# Side-chain swaps in a minibinder against a Bacteroidales N-acetyltransferase

The surface that the binder covers on its target, an N-acetyltransferase family protein from Bacteroidales, centres on an exposed β-strand edge, flanked by a helix on one side and an aromatic-bearing loop on the other. The 88-residue minibinder pairs its first strand with this edge and rests a helix against the neighbouring sheet and loop.

Target sequence: MKIREVRTDDAKEIAEIYNHYVRTSTVTFDTVIATEEMTRNRIEAIASRYPYYVCEDEGRVVGYAYAHEWKGRGAYHNTLEASAYVLDGMTGRGIGRKLMECLIDDCRKRGFHALIACITTGNEASERMR

Starting binder sequence: GKNMLNKRYIFYIWDKNGNELVYMEVPPDFDARAKDMEIPMLDNGKLVVKDGQPYIIKDGKEIPLSPEDQKDLAKLIVQINEFLDRFR

Backbone model:
């Protein structure tokens, strides 16, 4: 299990992780399933400017995290928003923590002062019901 | 309760020298407009919000902040609410 910078050929596996959570999320009513092409284009757009990492385990992408500009009118340029997603069923292995540690270190080195992160993981409720 | 499946919100802030100020999980009922909140850090200390003003406690003592850092922290706490409102 290792953390590495994203590559554009990760797009299919990233889209699969993302789409699982889009289908199970109740946060918004405007849900759009990501295609591999849409995901590739997002990887290129984000990674050219901001940190974007994946966690790889046995040749499989099991999580990813990226930062992007916190929306706002210039006053928020020292703050990044981050998203992290862990493959359903891979919770409890420190994947989200390792991704976020790498992301934070990179953001700090780039001179940002704050990061607000949402980390999405698998269904822990079903594991607890046992 | 939780309205989002298996989502965790983590808030990180560091000072101008790169030293950690805040490292906390944001509780699902977080509201910066609340009068009194205490939120433990994941490593050391807590964030205290009283009358809309945030304070950082580490090792039982309030961390002194510059006026600039105090203002920035207060703004960021409000931004957490705005961020969470997109997902509530």
């Amino acid at each position: 299990m290792k953390i590495r910078e994203v590559r554009t050929d990760d797009a299919k596996e990233i889209a699969e992780i993302y789409n699982h959570y889009v289908r199970t999320s109740t946060v918004t009513f405007d849900t759009v399933i990501a295609t591999e092409e849409m995901t590739r284009n997002r990887i290129e757009a984000i990674a050219s400017r901001y940190p974007y990492y994946v966690c790889e385990d046995e040749g499989r992408v099991v999580g990813y995290a990226y930062a992007h500009e916190w929306k706002g009118r210039g006053a928020y340029h020292n703050t990044l928003e981050a998203s992290a997603y862990v493959l359903d069923g891979m919770t409890g292995r420190g994947i989200g923590r390792k991704l976020m540690e790498c992301l934070i270190d990179d953001c700090r080195k780039r001179g940002f002062h704050a990061l607000i992160a949402c980390i999405t993981t698998g269904n822990e409720a079903s594991e607890r019901m046992r | 309760g939780k309205n989002m499946l298996n989502k965790r919100y983590i808030f990180y802030i560091w000072d101008k020298n790169g030293n950690e100020l805040v490292y906390m999980e944001v509780p699902p009922d977080f509201d910066a407009r609340a009068k009194d909140m205490e939120i433990p850090m994941l490593d050391n200390g807590k964030l205290v919000v009283k009358d809309g003003q945030p304070y950082i406690i580490k090792d039982g003592k309030e961390i002194p902040l510059s006026p600039e850092d105090q203002k920035d922290l207060a703004k960021l706490i409000v931004q957490i609410n705005e961020f969470l409102d997109r997902f509530r």

All structures here are computed, and every statement about binding is a prediction from a modelled interface, not a measurement. Each mutant is built on the running best, initially the starting design, and compared with it.

## Tyrosine 9 to glutamate

Swapping tyrosine 9 to glutamate is expected to hurt. Tyr9, in the binder's first strand, lies against target Cys118, whereas the mutant cannot be placed reliably on the target. A carboxylate probably makes a poor substitute for a ring at this largely nonpolar contact, and the swap is dropped.

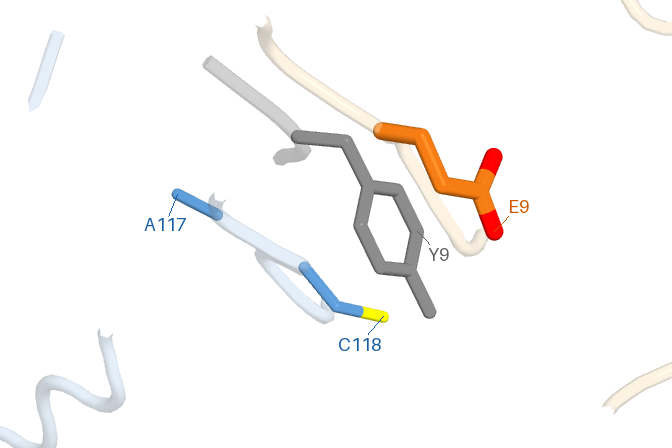
Tyrosine 9 to glutamate beside target Ala117 and Cys118, with the old side chain gray, the new one orange and target residues blue. Throughout, dashed lines are the polar contacts of just the one model drawn; a bond that most other predictions lack is treated as absent in the text.

## Tyrosine 12 to phenylalanine and isoleucine 13 to leucine

With tyrosine 12 changed to phenylalanine and isoleucine 13 to leucine, predicted binding is stronger. Phe12 keeps the tyrosine's contacts with target Ile104 and Leu115, including the backbone hydrogen bond to Leu115. Leu13, like the isoleucine, only grazes target His113 and Ala114. Elsewhere, binder Asp72 gains a hydrogen bond to target His113, but the local contacts do not explain the gain. This mutant becomes the running best.

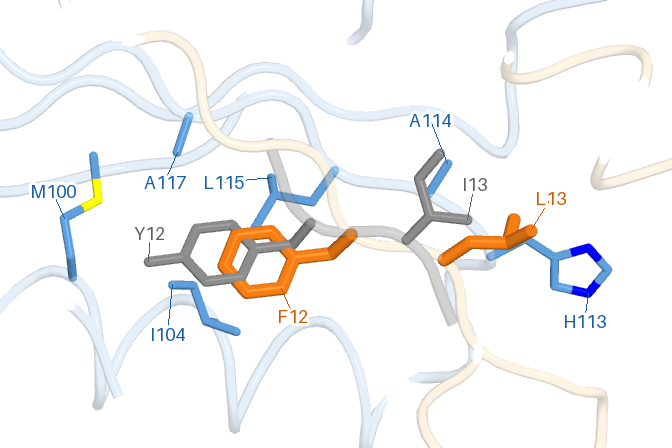
Tyrosine 12 to phenylalanine and isoleucine 13 to leucine, with target Ile104, His113, Ala114 and Leu115.

## Lysine 7 to threonine and lysine 16 to leucine

The mutant combining lysine 7 to threonine with lysine 16 to leucine ranks far lower. Lys7 sits early in the first strand against target Cys118, while Lys16, in a binder loop, has no lasting contact. The mutant has no dependable bound arrangement, so the cause stays unresolved, and neither swap is kept.

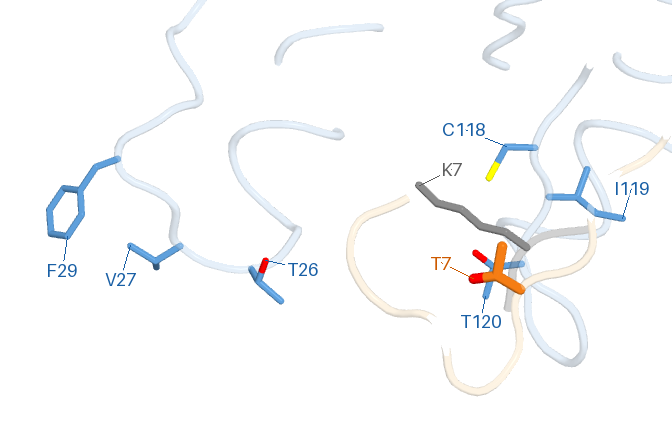
Lysine 7 to threonine near target Phe29, Cys118 and Thr120.

## Phenylalanine 11 to glutamate, lysine 16 to valine and phenylalanine 83 to methionine

Predicted affinity is far lower after swapping phenylalanine 11 to glutamate, lysine 16 to valine and phenylalanine 83 to methionine. In the running best, Phe11 on the strand and Phe83 on the helix both meet target Ile116, and Phe83 also meets target Trp70. The mutant's placement is uncertain. A charge beside this hydrophobic patch is a plausible cause, though not an isolated one, and all three swaps are discarded.

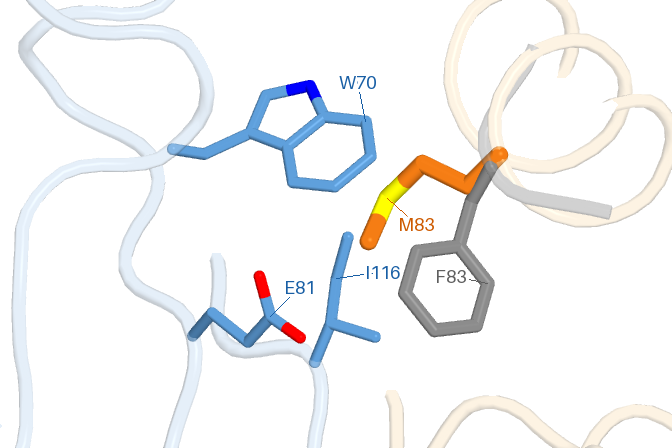
Phenylalanine 83 to methionine, laid onto the earlier design's pose, with target Trp70, Glu81 and Ile116.

## Tyrosine 9 to phenylalanine, phenylalanine 11 to tyrosine and tyrosine 23 to arginine

Together, tyrosine 9 to phenylalanine, phenylalanine 11 to tyrosine and tyrosine 23 to arginine are predicted to be beneficial. The rings at 9 and 11 keep their respective target partners, Cys118 and Ile116. In the binder's second strand, Tyr23 touches target Met129 and Arg130 and hydrogen-bonds to their backbone, whereas Arg23 only brushes Met129. Binder Phe83 now reaches target Cys118. No single swap can be credited, and all three enter the running best.

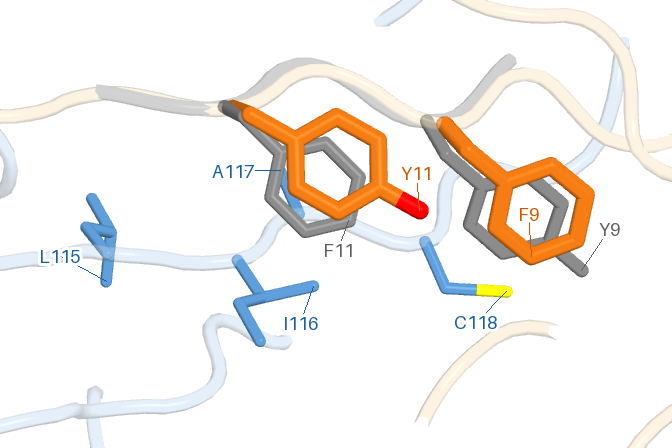
Tyrosine 9 to phenylalanine and phenylalanine 11 to tyrosine along target Leu115 to Cys118.

## Leucine 42 to tyrosine and aspartate 72 to tyrosine

Changing leucine 42 to tyrosine and aspartate 72 to tyrosine is predicted to be neutral. In a binder loop, Tyr42 settles against target Arg130, which the leucine hardly reaches. On the helix, Tyr72 still touches target His113 but lacks the aspartate's hydrogen bond. Gain and loss may cancel, and the running best stands.

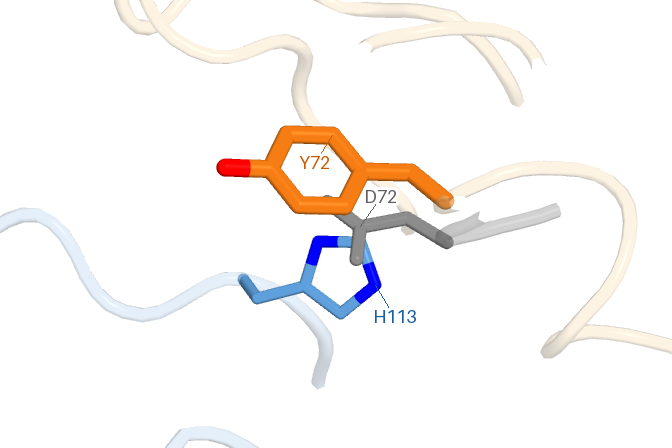
Aspartate 72 to tyrosine beside target His113.

## Arginine 8 to lysine and phenylalanine 87 to alanine

Predicted binding is about the same with arginine 8 swapped to lysine and phenylalanine 87 to alanine. Position 8 trades a contact with target Ser126 for one with Thr121 and retains its backbone hydrogen bond to target Ile119. On the binder's helix, Phe87 only skims target Cys118, so alanine presumably forfeits little. Neither swap is carried forward.

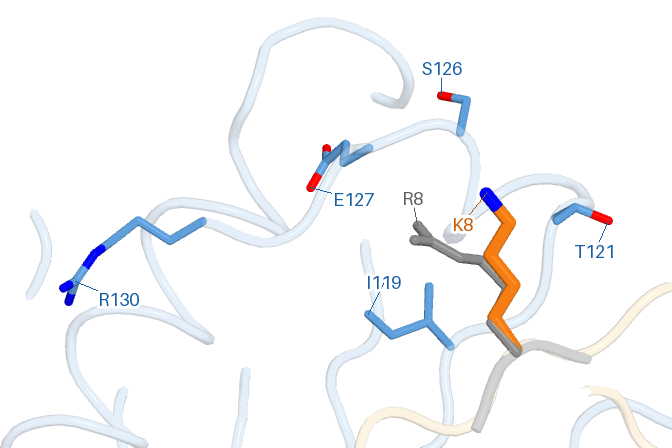
Arginine 8 to lysine with target Ile119, Thr121 and Ser126.

## Isoleucine 10 to phenylalanine

Isoleucine 10 to phenylalanine is predicted to be strongly deleterious. This mid-strand position keeps its backbone bond to target Ala117, but its side chain moves from target Met129 to Ile119. The binder shifts, losing hydrogen bonds from its Asp72 to target His113 and from its Lys75 to the backbone of target Ala75. The rigid ring probably does not fit the original arrangement, so Ile10 stays.

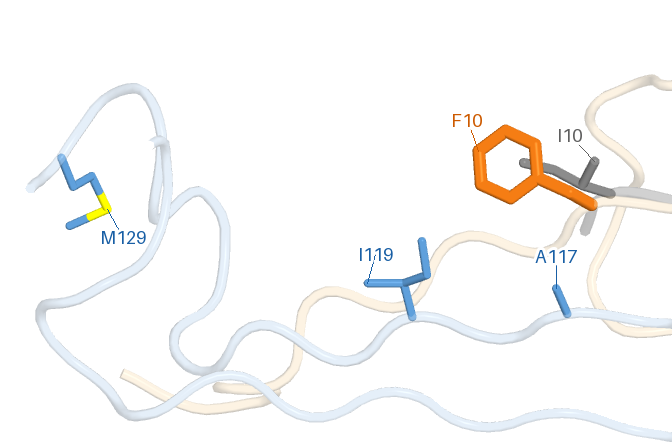
Isoleucine 10 to phenylalanine among target Ala117, Ile119 and Met129.

## Phenylalanine 12 to tyrosine

Returning phenylalanine 12 to tyrosine leaves predicted affinity essentially unchanged. Either ring lies on target Ile104 and Leu115, although tyrosine loses a contact with target Met129. The hydroxyl seems to matter little, which hints that Leu13 contributes to the earlier paired gain. The running best retains Phe12.

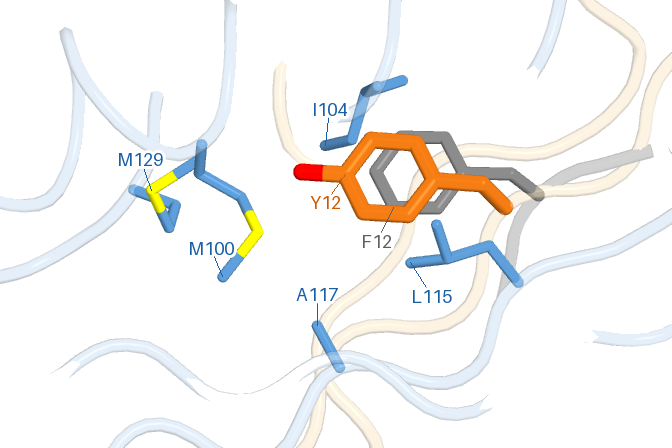
Phenylalanine 12 to tyrosine with target Ile104, Leu115 and Met129.

## Isoleucine 10 to arginine and valine 78 to leucine

A mutant carrying isoleucine 10 to arginine and valine 78 to leucine ranks about level with the running best. Arg10 preserves the backbone bond to target Ala117 but gives up the contact with Met129, and helix position 78 loses a marginal touch on target Tyr76. Arginine is large but flexible, so it may bend away where phenylalanine cannot. Neither swap is adopted.

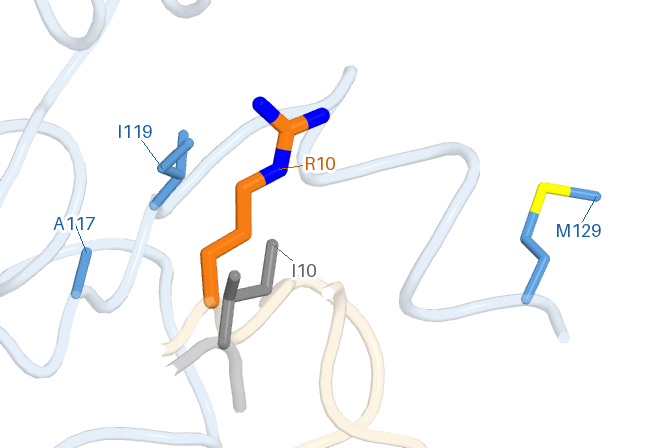
Isoleucine 10 to arginine among target Ala117, Ile119 and Met129.

## Lysine 7 to leucine

Lysine 7 to leucine is expected neither to help nor to hurt. The side chain leaves target Cys118 for Phe29 and Thr120, reasonable partners for leucine, while a salt bridge between binder Glu82 and target Lys71 disappears. The positive charge at position 7 appears dispensable, but the running best is unchanged.

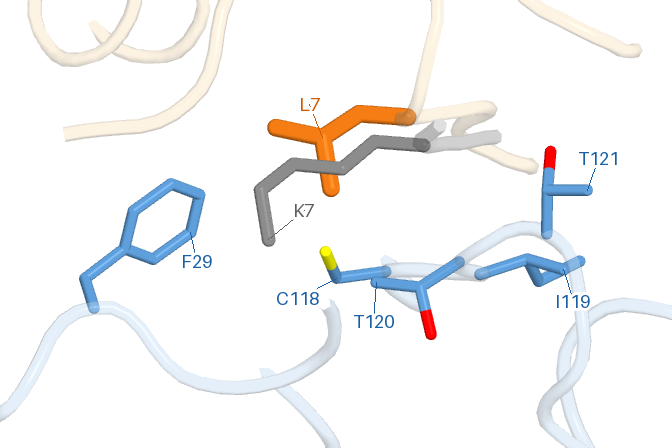
Lysine 7 to leucine near target Phe29, Cys118 and Thr120.

## Leucine 5 to lysine, isoleucine 10 to phenylalanine and glutamate 68 to serine

Predicted binding is far weaker with leucine 5 to lysine, isoleucine 10 to phenylalanine and glutamate 68 to serine. Binder positions 5 and 68 have no persistent target contact before or after. Phe10 again loses target Met129, the binder again shifts, and the same helix hydrogen bonds break. Since Phe10 does this alone, it is the likely cause, and the mutant is set aside.

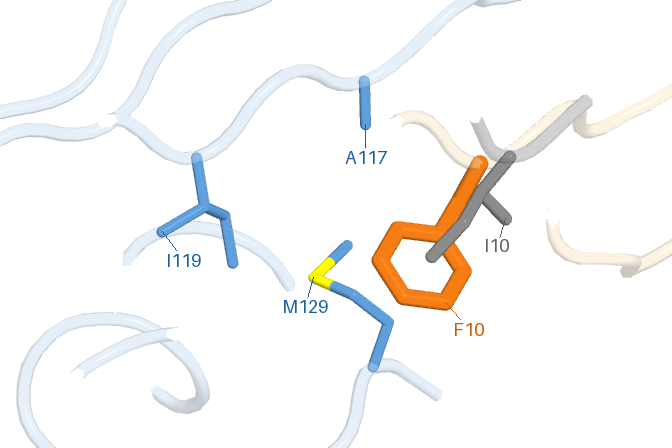
Isoleucine 10 to phenylalanine in the triple mutant, with target Ala117, Ile119 and Met129.

## Arginine 8 to methionine, glycine 18 to lysine and phenylalanine 83 to aspartate

Swapping arginine 8 to methionine, glycine 18 to lysine and phenylalanine 83 to aspartate is expected to hurt greatly. Beforehand, Arg8 pairs with target Ile119, loop residue Gly18 grazes target Arg108, and Phe83 nestles among target Trp70, Glu81, Ile116 and Cys118. No trustworthy complex emerges for the mutant. Aspartate would bring charge into a mostly hydrophobic site beside target Glu81, though the other swaps may share the blame. None is kept.

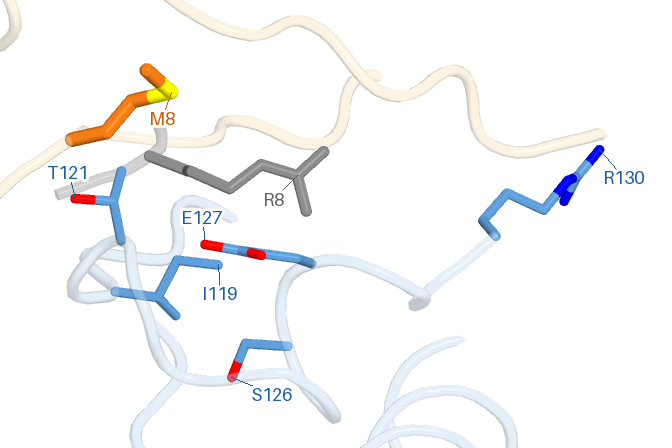
Arginine 8 to methionine with target Ile119, Thr121 and Ser126.

## Tyrosine 11 to alanine

With tyrosine 11 swapped to alanine, predicted affinity is far higher. Tyr11 rests on target Ile116, whereas Ala11 scarcely reaches target Leu115. However, Leu76 and Ile80 of the binder's helix now contact Ile116, and binder Ile10 gains target Ile119. The ring may act as a wedge whose removal lets the helix close onto the target, apparently outweighing the loss of polar bonds from binder Lys75 and Glu82. This mutant becomes the running best.

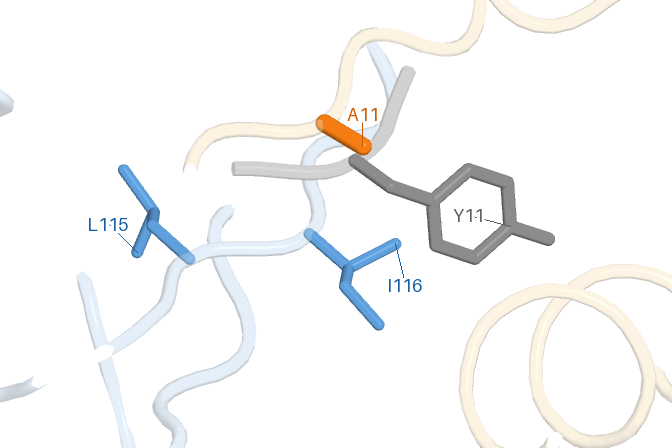
Tyrosine 11 to alanine beside target Leu115 and Ile116.

## Aspartate 72 to asparagine, glutamine 79 to tryptophan and phenylalanine 83 to valine

The helix mutant with aspartate 72 to asparagine, glutamine 79 to tryptophan and phenylalanine 83 to valine ranks lower. Asn72 loses the hydrogen bond to target His113. Trp79 spreads further across the target's sheet but lacks the glutamine's hydrogen bond to target Thr79. Val83 holds target Trp70 and Ile116 but falls short of Glu81, Ala117 and Cys118. The added bulk seemingly fails to repay these losses, and the swaps are dropped.

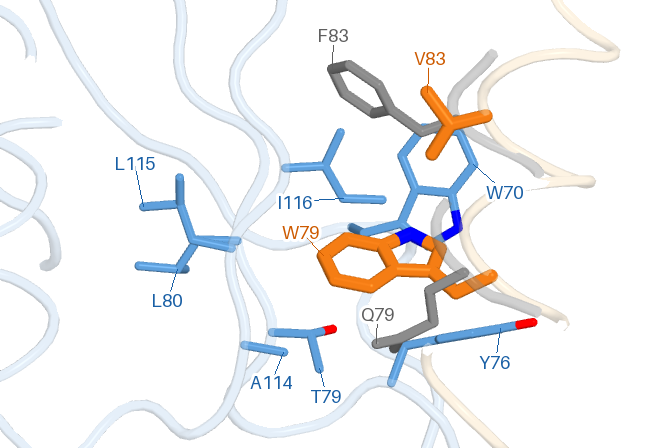
Glutamine 79 to tryptophan and phenylalanine 83 to valine, with target Trp70, Tyr76, Thr79 and Ile116.

## Arginine 86 to asparagine

Arginine 86 to asparagine is predicted to be neutral. Arg86, near the end of the binder's helix, touches target Lys71 and forms a salt bridge with target Glu81, while Asn86 makes no stable contact. The bridge may be worth little because the positive Lys71 lies so close. The running best keeps Arg86.

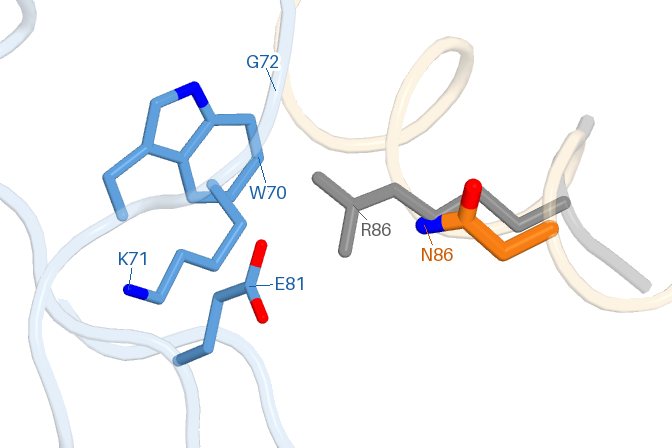
Arginine 86 to asparagine with target Trp70, Lys71 and Glu81.

## The final design and what the target favors

The overall best is the tyrosine 11 to alanine mutant, whose predicted binding is far stronger than the starting design's. Relative to the start, it carries tyrosine 9 to phenylalanine, phenylalanine 11 to alanine, tyrosine 12 to phenylalanine, isoleucine 13 to leucine and tyrosine 23 to arginine.

Final binder sequence: GKNMLNKRFIAFLWDKNGNELVRMEVPPDFDARAKDMEIPMLDNGKLVVKDGQPYIIKDGKEIPLSPEDQKDLAKLIVQINEFLDRFR

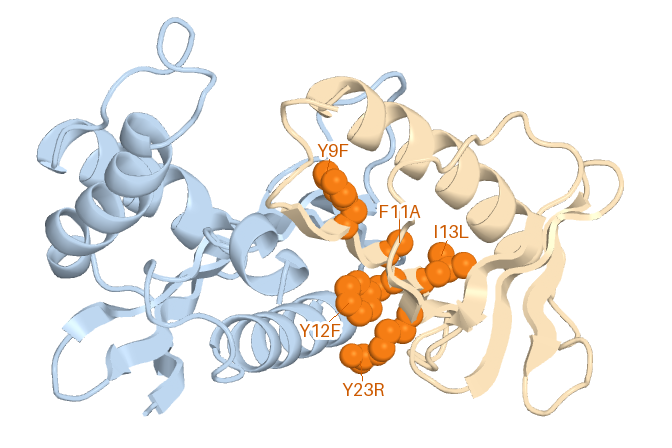
The final complex, with the target pale blue, the binder pale orange and side chains that differ from the start as orange spheres.

The predictions favor a binder strand whose positions 6, 8, 10, 12 and 14 make backbone hydrogen bonds to target Thr121, Ile119, Ala117, Leu115 and His113. Aromatic rings suit position 9, on target Cys118, and position 12, on target Ile104 and Leu115. Binder Trp14, never varied, fills a broad site around target Arg108 and Phe112, and binder Arg23 ends in a salt bridge with target Glu101.

They also favor a small side chain at position 11, with hydrophobic helix residues at 76, 80 and 83 covering target Ile116. The best design keeps Phe83 and the hydrogen bonds of Asp72 and Gln79, although none is tested alone, while the charges at 7 and 86 appear optional. The predictions argue against a rigid ring at 10, tyrosine at 11 and glutamate at 9, and, less certainly, against acidic side chains at 11 and 83.